Side-chain edits in a nanobody designed against Petrotoga DhaL

The site on DhaL, the ADP-binding subunit of a PEP-dependent dihydroxyacetone kinase from Petrotoga, poses a problem of mixed chemistry. Nonpolar side chains on its helices lie among serines, glutamines and charged residues, next to a polar loop. A binder has to cover the greasy parts without stranding polar groups away from water. All structures and outcomes here are computed, and none rests on a binding measurement.

Target sequence: MSCFGVKELAELLQSAVDSIQKIGGAKQGDKTLLDALIPAVLSLKISADAGVALSVAVRKSAQASTFGAEQTKYIVATRGRASYLGERSLQFPDAGATAIGIIFTQIANDIFQNSDGN

Starting nanobody: QVQLVETGGGLVQPGGSLKLSCAASGSISGILAMGWYRQAPGKQRELVATMLNSGIIYSEDSVKGRFTISRDNAKNTVYLQMNSLKPEDTAVYYCNAYRYLGTFEQYWGQGTQVTVSS

The two are predicted to dock like this:
């Protein structure tokens, strides 16, 4: 009946971002999973404005999260488990951010397969 | 604070072209996306095209193939090349930016009028 759409997904994940920040104090750019999740949430917000189908929106959000995760290799870790590495964390993407990118990519693939089904 | 300044609007004949420009200044750290919305008289503001820092592009179906968004990251400037203009493209075009510094924030320019008329 009422549809769980792109806007609702964006709002759900925004709440997750807010909760993670509240608990840990981390921000975008701190070389954590938020560096992938925040771009994904933004992608979904814009997809909602554009009125695109859920499958398209999730695919774009997966791309945004993967890009965000890759950018963390240019950051020295200041929080989380990677912070114990200091400058040795450079040139490696954050593991939590990478996991977010993988999860979103798998979700996007699953939605695509289901939208192709009968 | 982020200031967005649009240029390039004007009056043009059907089939003509315009190039809009929007430069961001001020506290531009944390900008994740820049793009264009438009509002025709009596209508709601709608997304025209937006580009994320990742290079992911959203554009409304009615402008695909006619409008091209591009970005100069060094200048924090987004462009909208508008070709094959139609009377239905007549609107005020607003630059938009999304910034994230602990919360998502949107910033809007003052708008530039585009009028497509014989």
């Amino acid at each position: 009946m009422s549809c769980f759409g792109v806007k609702e997904l964006a709002e759900l994940l925004q709440s997750a971002v807010d909760s993670i920040q509240k608990i840990g104090g981390a921000k975008q750019g701190d070389k954590t999973l938020l560096d992938a999740l925040i771009p994904a949430v933004l992608s979904l917000k814009i997809s909602a404005d554009a009125g695109v189908a859920l499958s398209v929106a999730v695919r774009k959000s997966a791309q945004a999260s993967t890009f965000g995760a890759e950018q963390t290799k240019y950051i020295v870790a200041t929080r989380g488990r990677a912070s114990y590495l200091g400058e040795r964390s450079l040139q490696f993407p954050d593991a939590g951010a990478t996991a977010i990118g993988i999860i979103f990519t798998q979700i996007a693939n699953d939605i695509f397969q289901n939208s192709d089904g009968n | 604070q982020v200031q967005l300044v649009e240029t390039g609007g004007g009056l043009v004949q059907p089939g003509g072209s315009l190039k809009l420009s929007c430069a961001a200044s001020g506290s531009i750290s944390g900008i994740l996306a820049m793009g264009w919305y438009r509002q025709a008289p009596g209508k709601q503001r709608e997304l025209v095209a937006t580009m994320l820092n990742s290079g992911i592009i959203y554009s409304e179906d009615s402008v695909k193939g006619r409008f091209t968004i591009s970005r100069d990251n060094a200048k924090n400037t987004v462009y909208l090349q508008m070709n094959s203009l139609k009377p239905e493209d007549t609107a005020v075009y607003y630059c938009n930016a999304y910034r994230y510094l602990g919360t998502f924030e949107q910033y809007w320019g003052q708008g530039t009028q585009v009028t497509v008329s014989s």

Numbering is sequential along each chain and follows no antibody scheme. Edits are always in the nanobody, and DhaL residues are marked as the target's. Each mutant is built on and compared with the reference, the best design so far, which is initially the starting nanobody.

1. This mutant has alanine in place of Leu32 (CDR1), arginine in place of Thr50 (CDR2) and methionine in place of Phe104 (CDR3). Leu32 touches target Gln28 and Leu42, Thr50 meets target Ile46, and Phe104 lies against target Gln14, Ile38, Val41, Leu42 and Lys45. Predicted binding is far weaker. The complex cannot be placed reliably, so the cause is uncertain, although all three edits disturb largely nonpolar contacts.

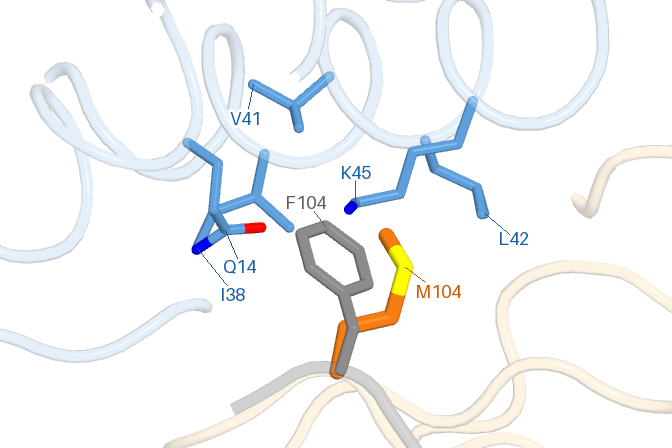
Methionine in place of Phe104, overlaid on the reference pose near target Ile38, Val41 and Leu42, with the old side chain gray, the new one orange and target residues blue. Only one of the repeated predictions is pictured each time, with dashes for its possible hydrogen bonds; the description keeps to bonds found in a majority of the models.

2. Tyrosine stands in place of Leu52, arginine in place of Tyr58 (both CDR2) and glycine in place of Tyr98 (CDR3). All three original residues touch target Ile46. Tyr58 also hydrogen-bonds to target Ser43 and Ser47, and Tyr98 to target Asp49. The mutant is a much poorer predicted binder. No dependable pose emerges, perhaps because so much of the cover over one helix changes at once.

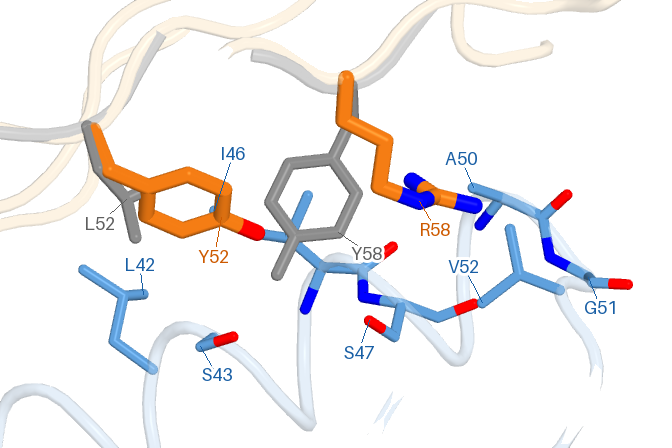
Arginine in place of Tyr58 and tyrosine in place of Leu52, overlaid on the reference pose near target Ser43, Ile46 and Ser47.

3. The edits are valine in place of Ile56 (CDR2), glutamate in place of Gly102 (CDR3) and leucine in place of Phe104. Ile56 rests on target Lys60, Gln63 and Ala64, the Gly102 backbone hydrogen-bonds to target Gln21, and Phe104 covers the patch around target Val41. The combination is expected to reduce affinity. Val56 and Glu102 only graze their partners, and Leu104 keeps just target Leu42 and Lys45, suggesting a looser fit overall.

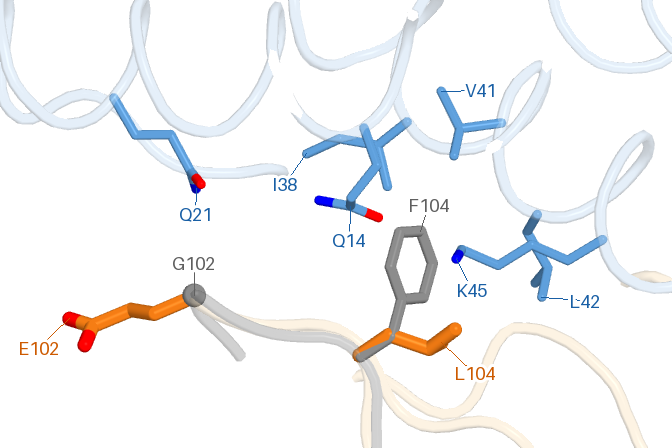
Leucine in place of Phe104 and glutamate in place of Gly102, with target Gln21, Leu42 and Lys45.

4. Valine in place of Ile56 is combined with valine in place of Tyr98 and aspartate in place of Phe104. Ile56 lies by target Ala64, while both aromatic residues touch target Leu42. This mutant is predicted to bind far more weakly. Its pose is too uncertain to read, but removing both rings and setting a charge against nonpolar surface are plausible causes.

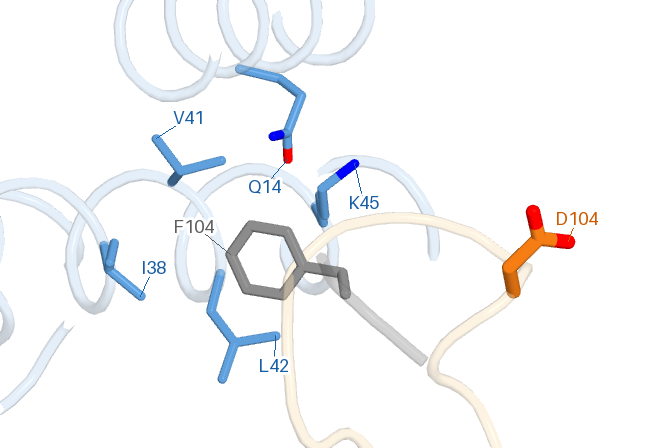
Aspartate in place of Phe104, overlaid on the reference pose near target Ile38, Val41 and Leu42.

5. This mutant carries phenylalanine in place of Tyr58 and arginine in place of Leu101 (CDR3). Besides bonding to the target serines, Tyr58 lies against target Ser43, Ile46, Ser47 and Lys60; Leu101 has no stable contact. Predicted binding is stronger, and the mutant becomes the reference. Phe58 keeps the packing without the hydrogen bonds, and Arg101 finds no lasting partner. The hydroxyl appears dispensable, but the contacts do not explain the gain.

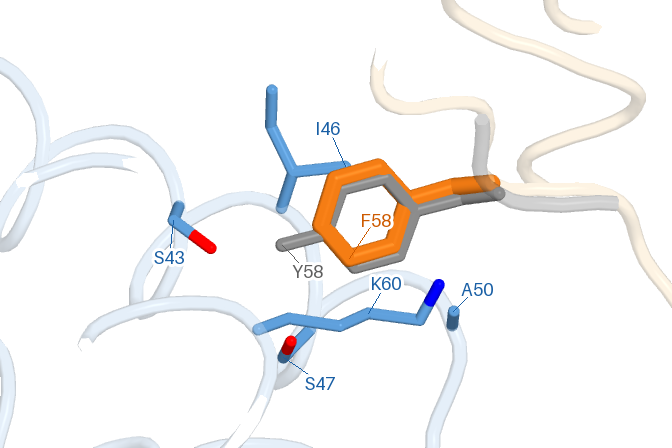
Phenylalanine in place of Tyr58, with target Ser43, Ile46, Ser47 and Lys60.

6. Aspartate is put in place of Asn53 (CDR2), which brushes target Phe67, and arginine in place of Phe58, which covers target Ile46 and its neighbors. The pair is predicted to diminish binding. Asp53 makes no steady contact. Arg58 hydrogen-bonds to target Ser43 and Ser47 but brings positive charge close to target Lys60, and that repulsion may outweigh the new bonds.

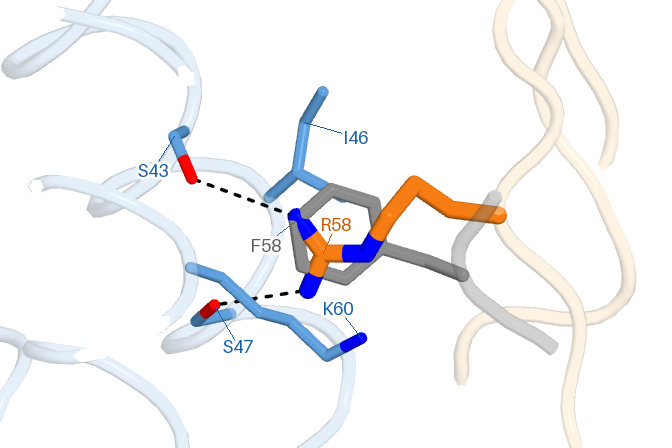
Arginine in place of Phe58, with target Ser43, Ser47 and Lys60.

7. The mutant has valine in place of Ser54, tyrosine in place of Ile57 (both CDR2) and asparagine in place of Tyr100 (CDR3). Ser54 touches target Phe67, the Ile57 backbone bonds to target Lys60, and Tyr100 bonds to target Gln21 while packing against target Ile38. It is a poorer predicted binder. Val54 adds contact with target Pro39, but Tyr57 loses the backbone bond, and Asn100 keeps its hydrogen bond while leaving target Ile38. Either loss could be responsible.

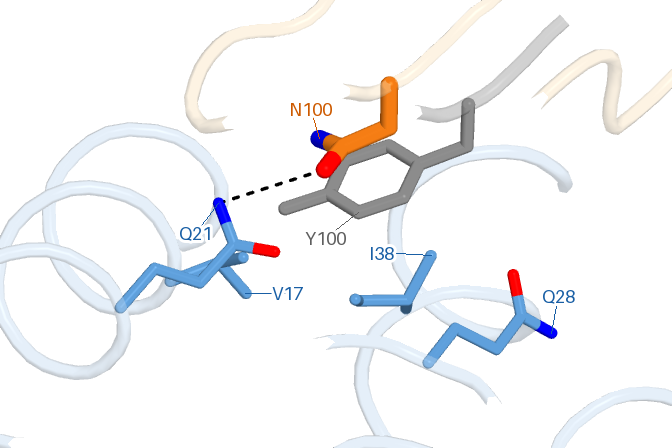
Asparagine in place of Tyr100, with target Gln21 and Ile38.

8. Here phenylalanine is in place of Ile57, asparagine in place of Tyr98 and leucine in place of Phe104. Ile57 bonds through its backbone to target Lys60, Tyr98 touches target Leu42 and Ile46, and Phe104 spans the patch around target Val41. Predicted binding is weaker. The backbone bond survives, but Asn98 and Leu104 reach only target Leu42, which points to lost nonpolar coverage.

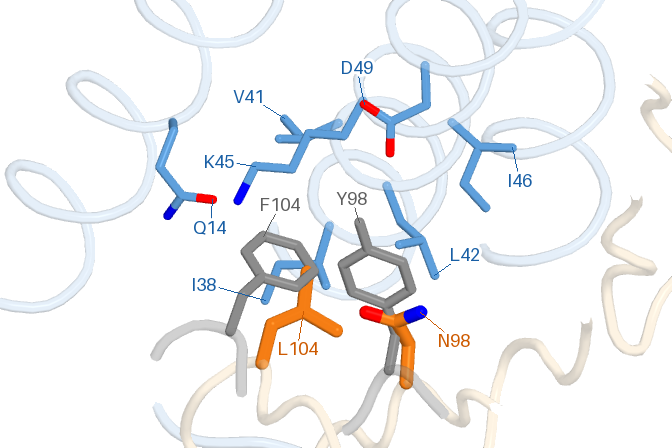
Leucine in place of Phe104 and asparagine in place of Tyr98, with target Val41, Leu42 and Ile46.

9. Tyrosine returns in place of Phe58, with methionine in place of Tyr98. Both outgoing rings rest on target Ile46, and Tyr98 also on target Leu42. The edits are expected to reduce affinity. Tyr58 regains its bonds to the target serines and Met98 keeps the same partners, so the contacts offer no clear explanation.

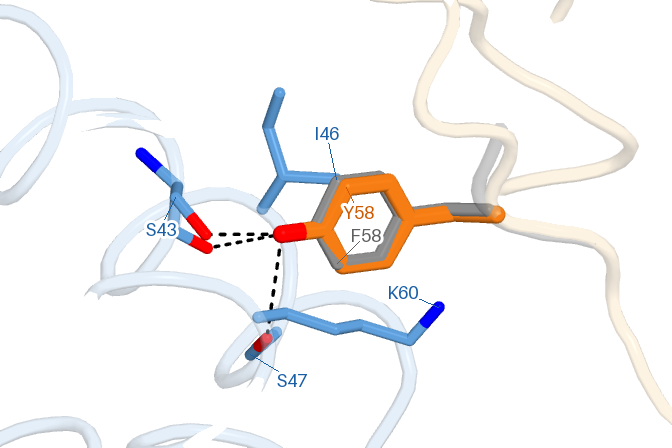
Tyrosine in place of Phe58, with target Ser43, Ile46 and Ser47.

10. Asparagine in place of Tyr100 is paired with isoleucine in place of Phe104. Both rings touch target Ile38, and Tyr100 also bonds to target Gln21. The mutant is predicted to bind more weakly. Asn100 retains that bond and Ile104 most of the former packing, but neither reaches target Ile38. Uncovering this nonpolar residue probably costs more than small gains elsewhere return.

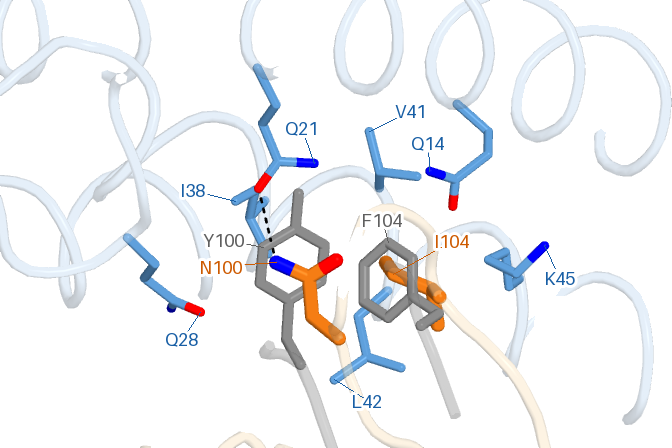
Isoleucine in place of Phe104 and asparagine in place of Tyr100, with target Gln21, Ile38 and Val41.

11. This mutant has tyrosine in place of Gly30 (CDR1), valine in place of Tyr100 and aspartate in place of Gly102. Gly30 has no steady contact, Tyr100 engages target Gln21 and Ile38, and the Gly102 backbone bonds to target Gln21. The set is predicted to boost binding greatly, and the mutant becomes the reference. Tyr30 skims target Gln28 and Gly29, Val100 holds target Ile38, and Asp102 keeps the backbone bond while forming a salt bridge with target Lys27. Arg101 now packs against that lysine, hydrogen-bonds to the backbone of target Gln28 and pairs with target Asp30. Closer engagement of this target loop probably explains the gain, though no single edit can be credited.

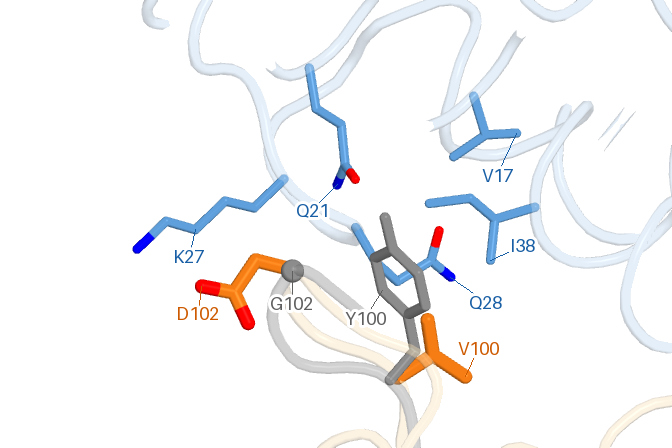
Valine in place of Tyr100 and aspartate in place of Gly102, with target Gln21, Lys27 and Ile38.

12. The edits are asparagine in place of Ser54, valine in place of Ile57 and aspartate in place of Phe104. The original residues meet target Phe67, Lys60 and the Val41 patch, respectively. Predicted binding is much weaker. The CDR2 contacts persist, but Asp104 trades all the ring's packing for a salt bridge with target Lys45. Backbone bonds from Arg101 to target Gln28 and from Asp102 to target Gln21 also lapse, suggesting that CDR3 is unsettled.

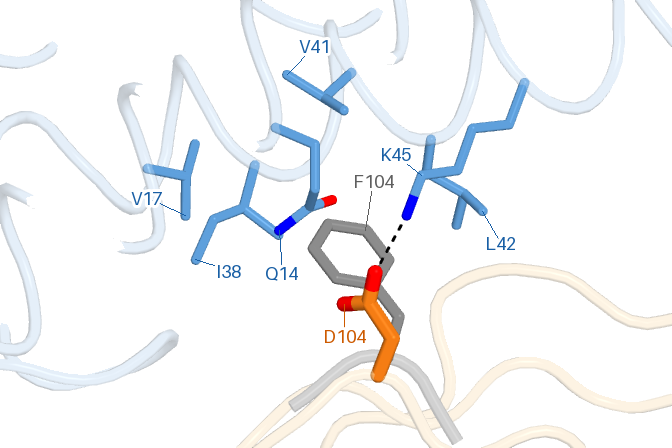
Aspartate in place of Phe104, with target Val41, Leu42 and Lys45.

13. Alanine is used in place of both Ile56 and Asp102. Ile56 touches target Lys60, Gln63 and Ala64, and Asp102 forms the salt bridge with target Lys27. Predicted binding is essentially unchanged, and the reference stays. Ala56 loses its contacts, while Ala102 still touches target Lys27 and keeps the backbone bond to target Gln21. Unless the edits offset each other, neither the Ile56 packing nor the salt bridge contributes much.

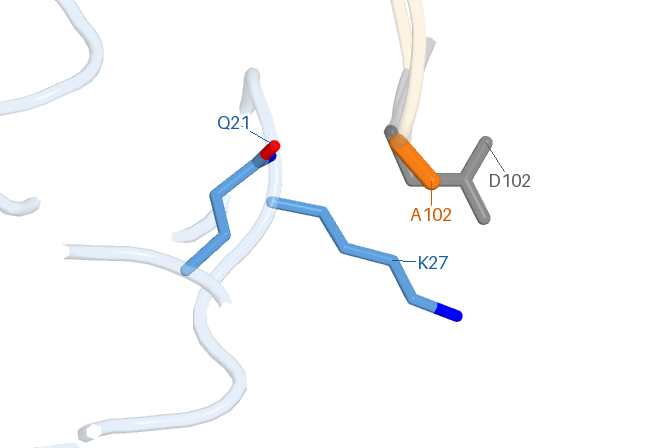
Alanine in place of Asp102, with target Gln21 and Lys27.

14. The mutant carries glycine in place of Tyr98, isoleucine in place of Val100 and leucine in place of Arg101. Tyr98 touches target Leu42, Val100 touches target Ile38, and Arg101 grips the target loop from Lys27 to Asp30. It is a far poorer predicted binder, with no trustworthy pose. Losing the arginine's polar contacts may contribute, as may the flexibility that glycine brings to CDR3.

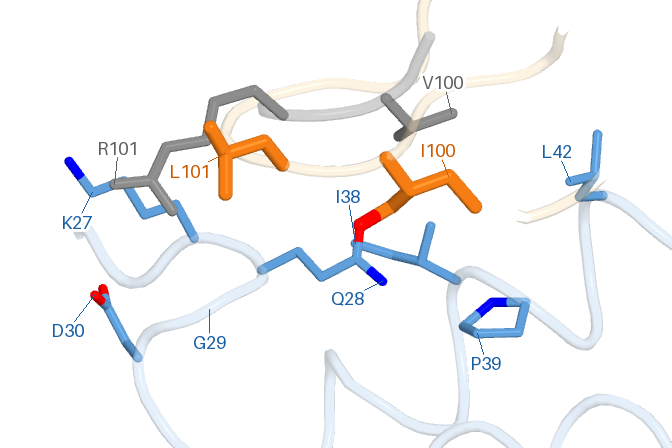
Leucine in place of Arg101 and isoleucine in place of Val100, with target Lys27, Asp30 and Ile38.

15. Methionine stands in place of both Leu32 and Ile57, and glycine in place of Arg101. Leu32 touches target Gln28 and Leu42, Ile57 bonds to target Lys60, and Arg101 pairs with target Asp30. These edits are predicted to diminish binding. Met57 keeps its backbone bond, and Met32 exchanges target Leu42 for Ile38 and Pro39. Gly101 takes over the bond to target Gln21 from Asp102 but lets go of the target loop, a likely source of the loss.

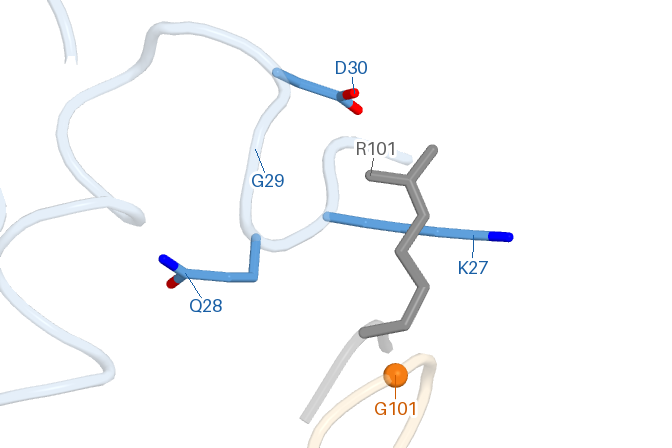
Glycine in place of Arg101, with target Lys27, Gln28 and Asp30.

16. Tryptophan in place of Leu32 accompanies serine in place of Asp102. Leu32 meets target Gln28 and Leu42, and Asp102 meets target Gln21 and Lys27. The mutant is predicted to bind more weakly. Ser102 keeps the same contacts as the alanine of mutant 13, so suspicion falls on Trp32. Its bulky ring reaches target Pro39 and Phe67 but leaves target Leu42, which Leu52 also ceases to touch.

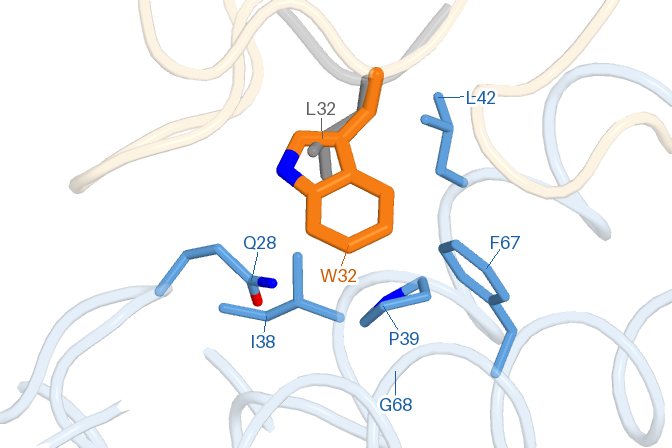
Tryptophan in place of Leu32, with target Pro39, Leu42 and Phe67.

17. This mutant has lysine in place of Ser54, beside target Phe67, and aspartate in place of Phe104, on the patch around target Val41. The pair is expected to reduce affinity. Lys54 still touches target Phe67, whereas Asp104 again has only a salt bridge with target Lys45. An ion pair seems an inadequate substitute for the ring's packing.

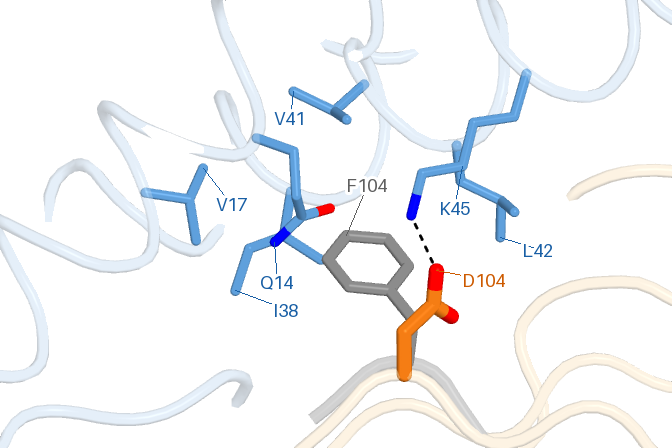
Aspartate in place of Phe104, with target Ile38, Val41 and Lys45.

18. Serine is placed in place of Phe58 and methionine in place of Val100. Phe58 lies across target Ser43, Ile46, Ser47 and Lys60, and Val100 against target Ile38. Predicted binding is far weaker. Met100 retains its partner, but Ser58 scarcely reaches the surface that the ring covers, making lost packing there the likelier cause.

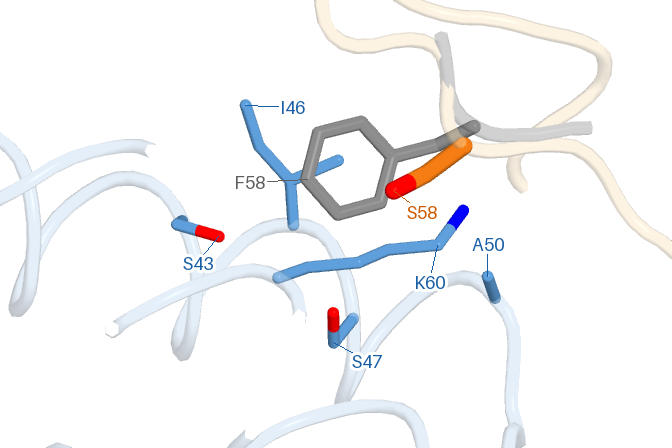
Serine in place of Phe58, with target Ile46, Ser47 and Lys60.

The best design is mutant 11, which carries Phe58 and Arg101 from mutant 5 along with Tyr30, Val100 and Asp102. It has a confidently modelled interface and is predicted to bind far more tightly than the starting nanobody.

Final sequence: QVQLVETGGGLVQPGGSLKLSCAASGSISYILAMGWYRQAPGKQRELVATMLNSGIIFSEDSVKGRFTISRDNAKNTVYLQMNSLKPEDTAVYYCNAYRVRDTFEQYWGQGTQVTVSS

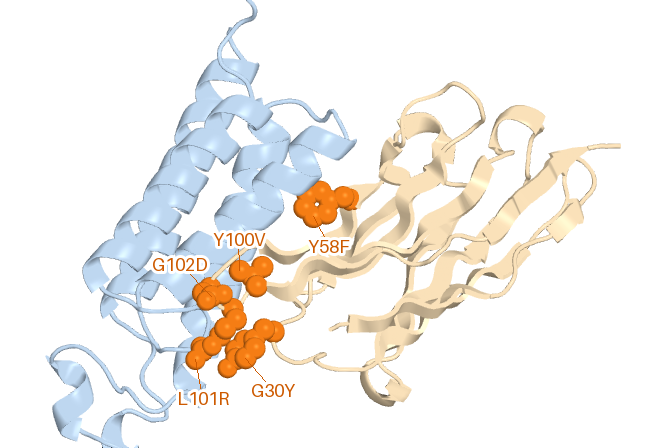
The whole final complex, with the target pale blue, the nanobody pale orange and side chains that differ from the start as orange spheres.

The predictions favor aromatic cover on this target's helices: Phe104 over target Ile38, Val41 and Leu42, Phe58 over target Ile46, and Tyr98 beside target Leu42. Leu32 and a compact nonpolar Val100 complete the packing on target Leu42 and Ile38. At the target loop they favor Arg101, paired with target Asp30 and bonded to the backbone of target Gln28. Position 102 appears to need its backbone bond to target Gln21 more than a charge, and the long side chain at 56 seems optional. Because edits always come in groups, these assignments remain inferences. The predictions argue against smaller or charged residues at 104, arginine or serine at 58, removal of the ring at 98, asparagine at 100 and tryptophan at 32, and more generally against giving up nonpolar packing for a hydrogen bond or salt bridge.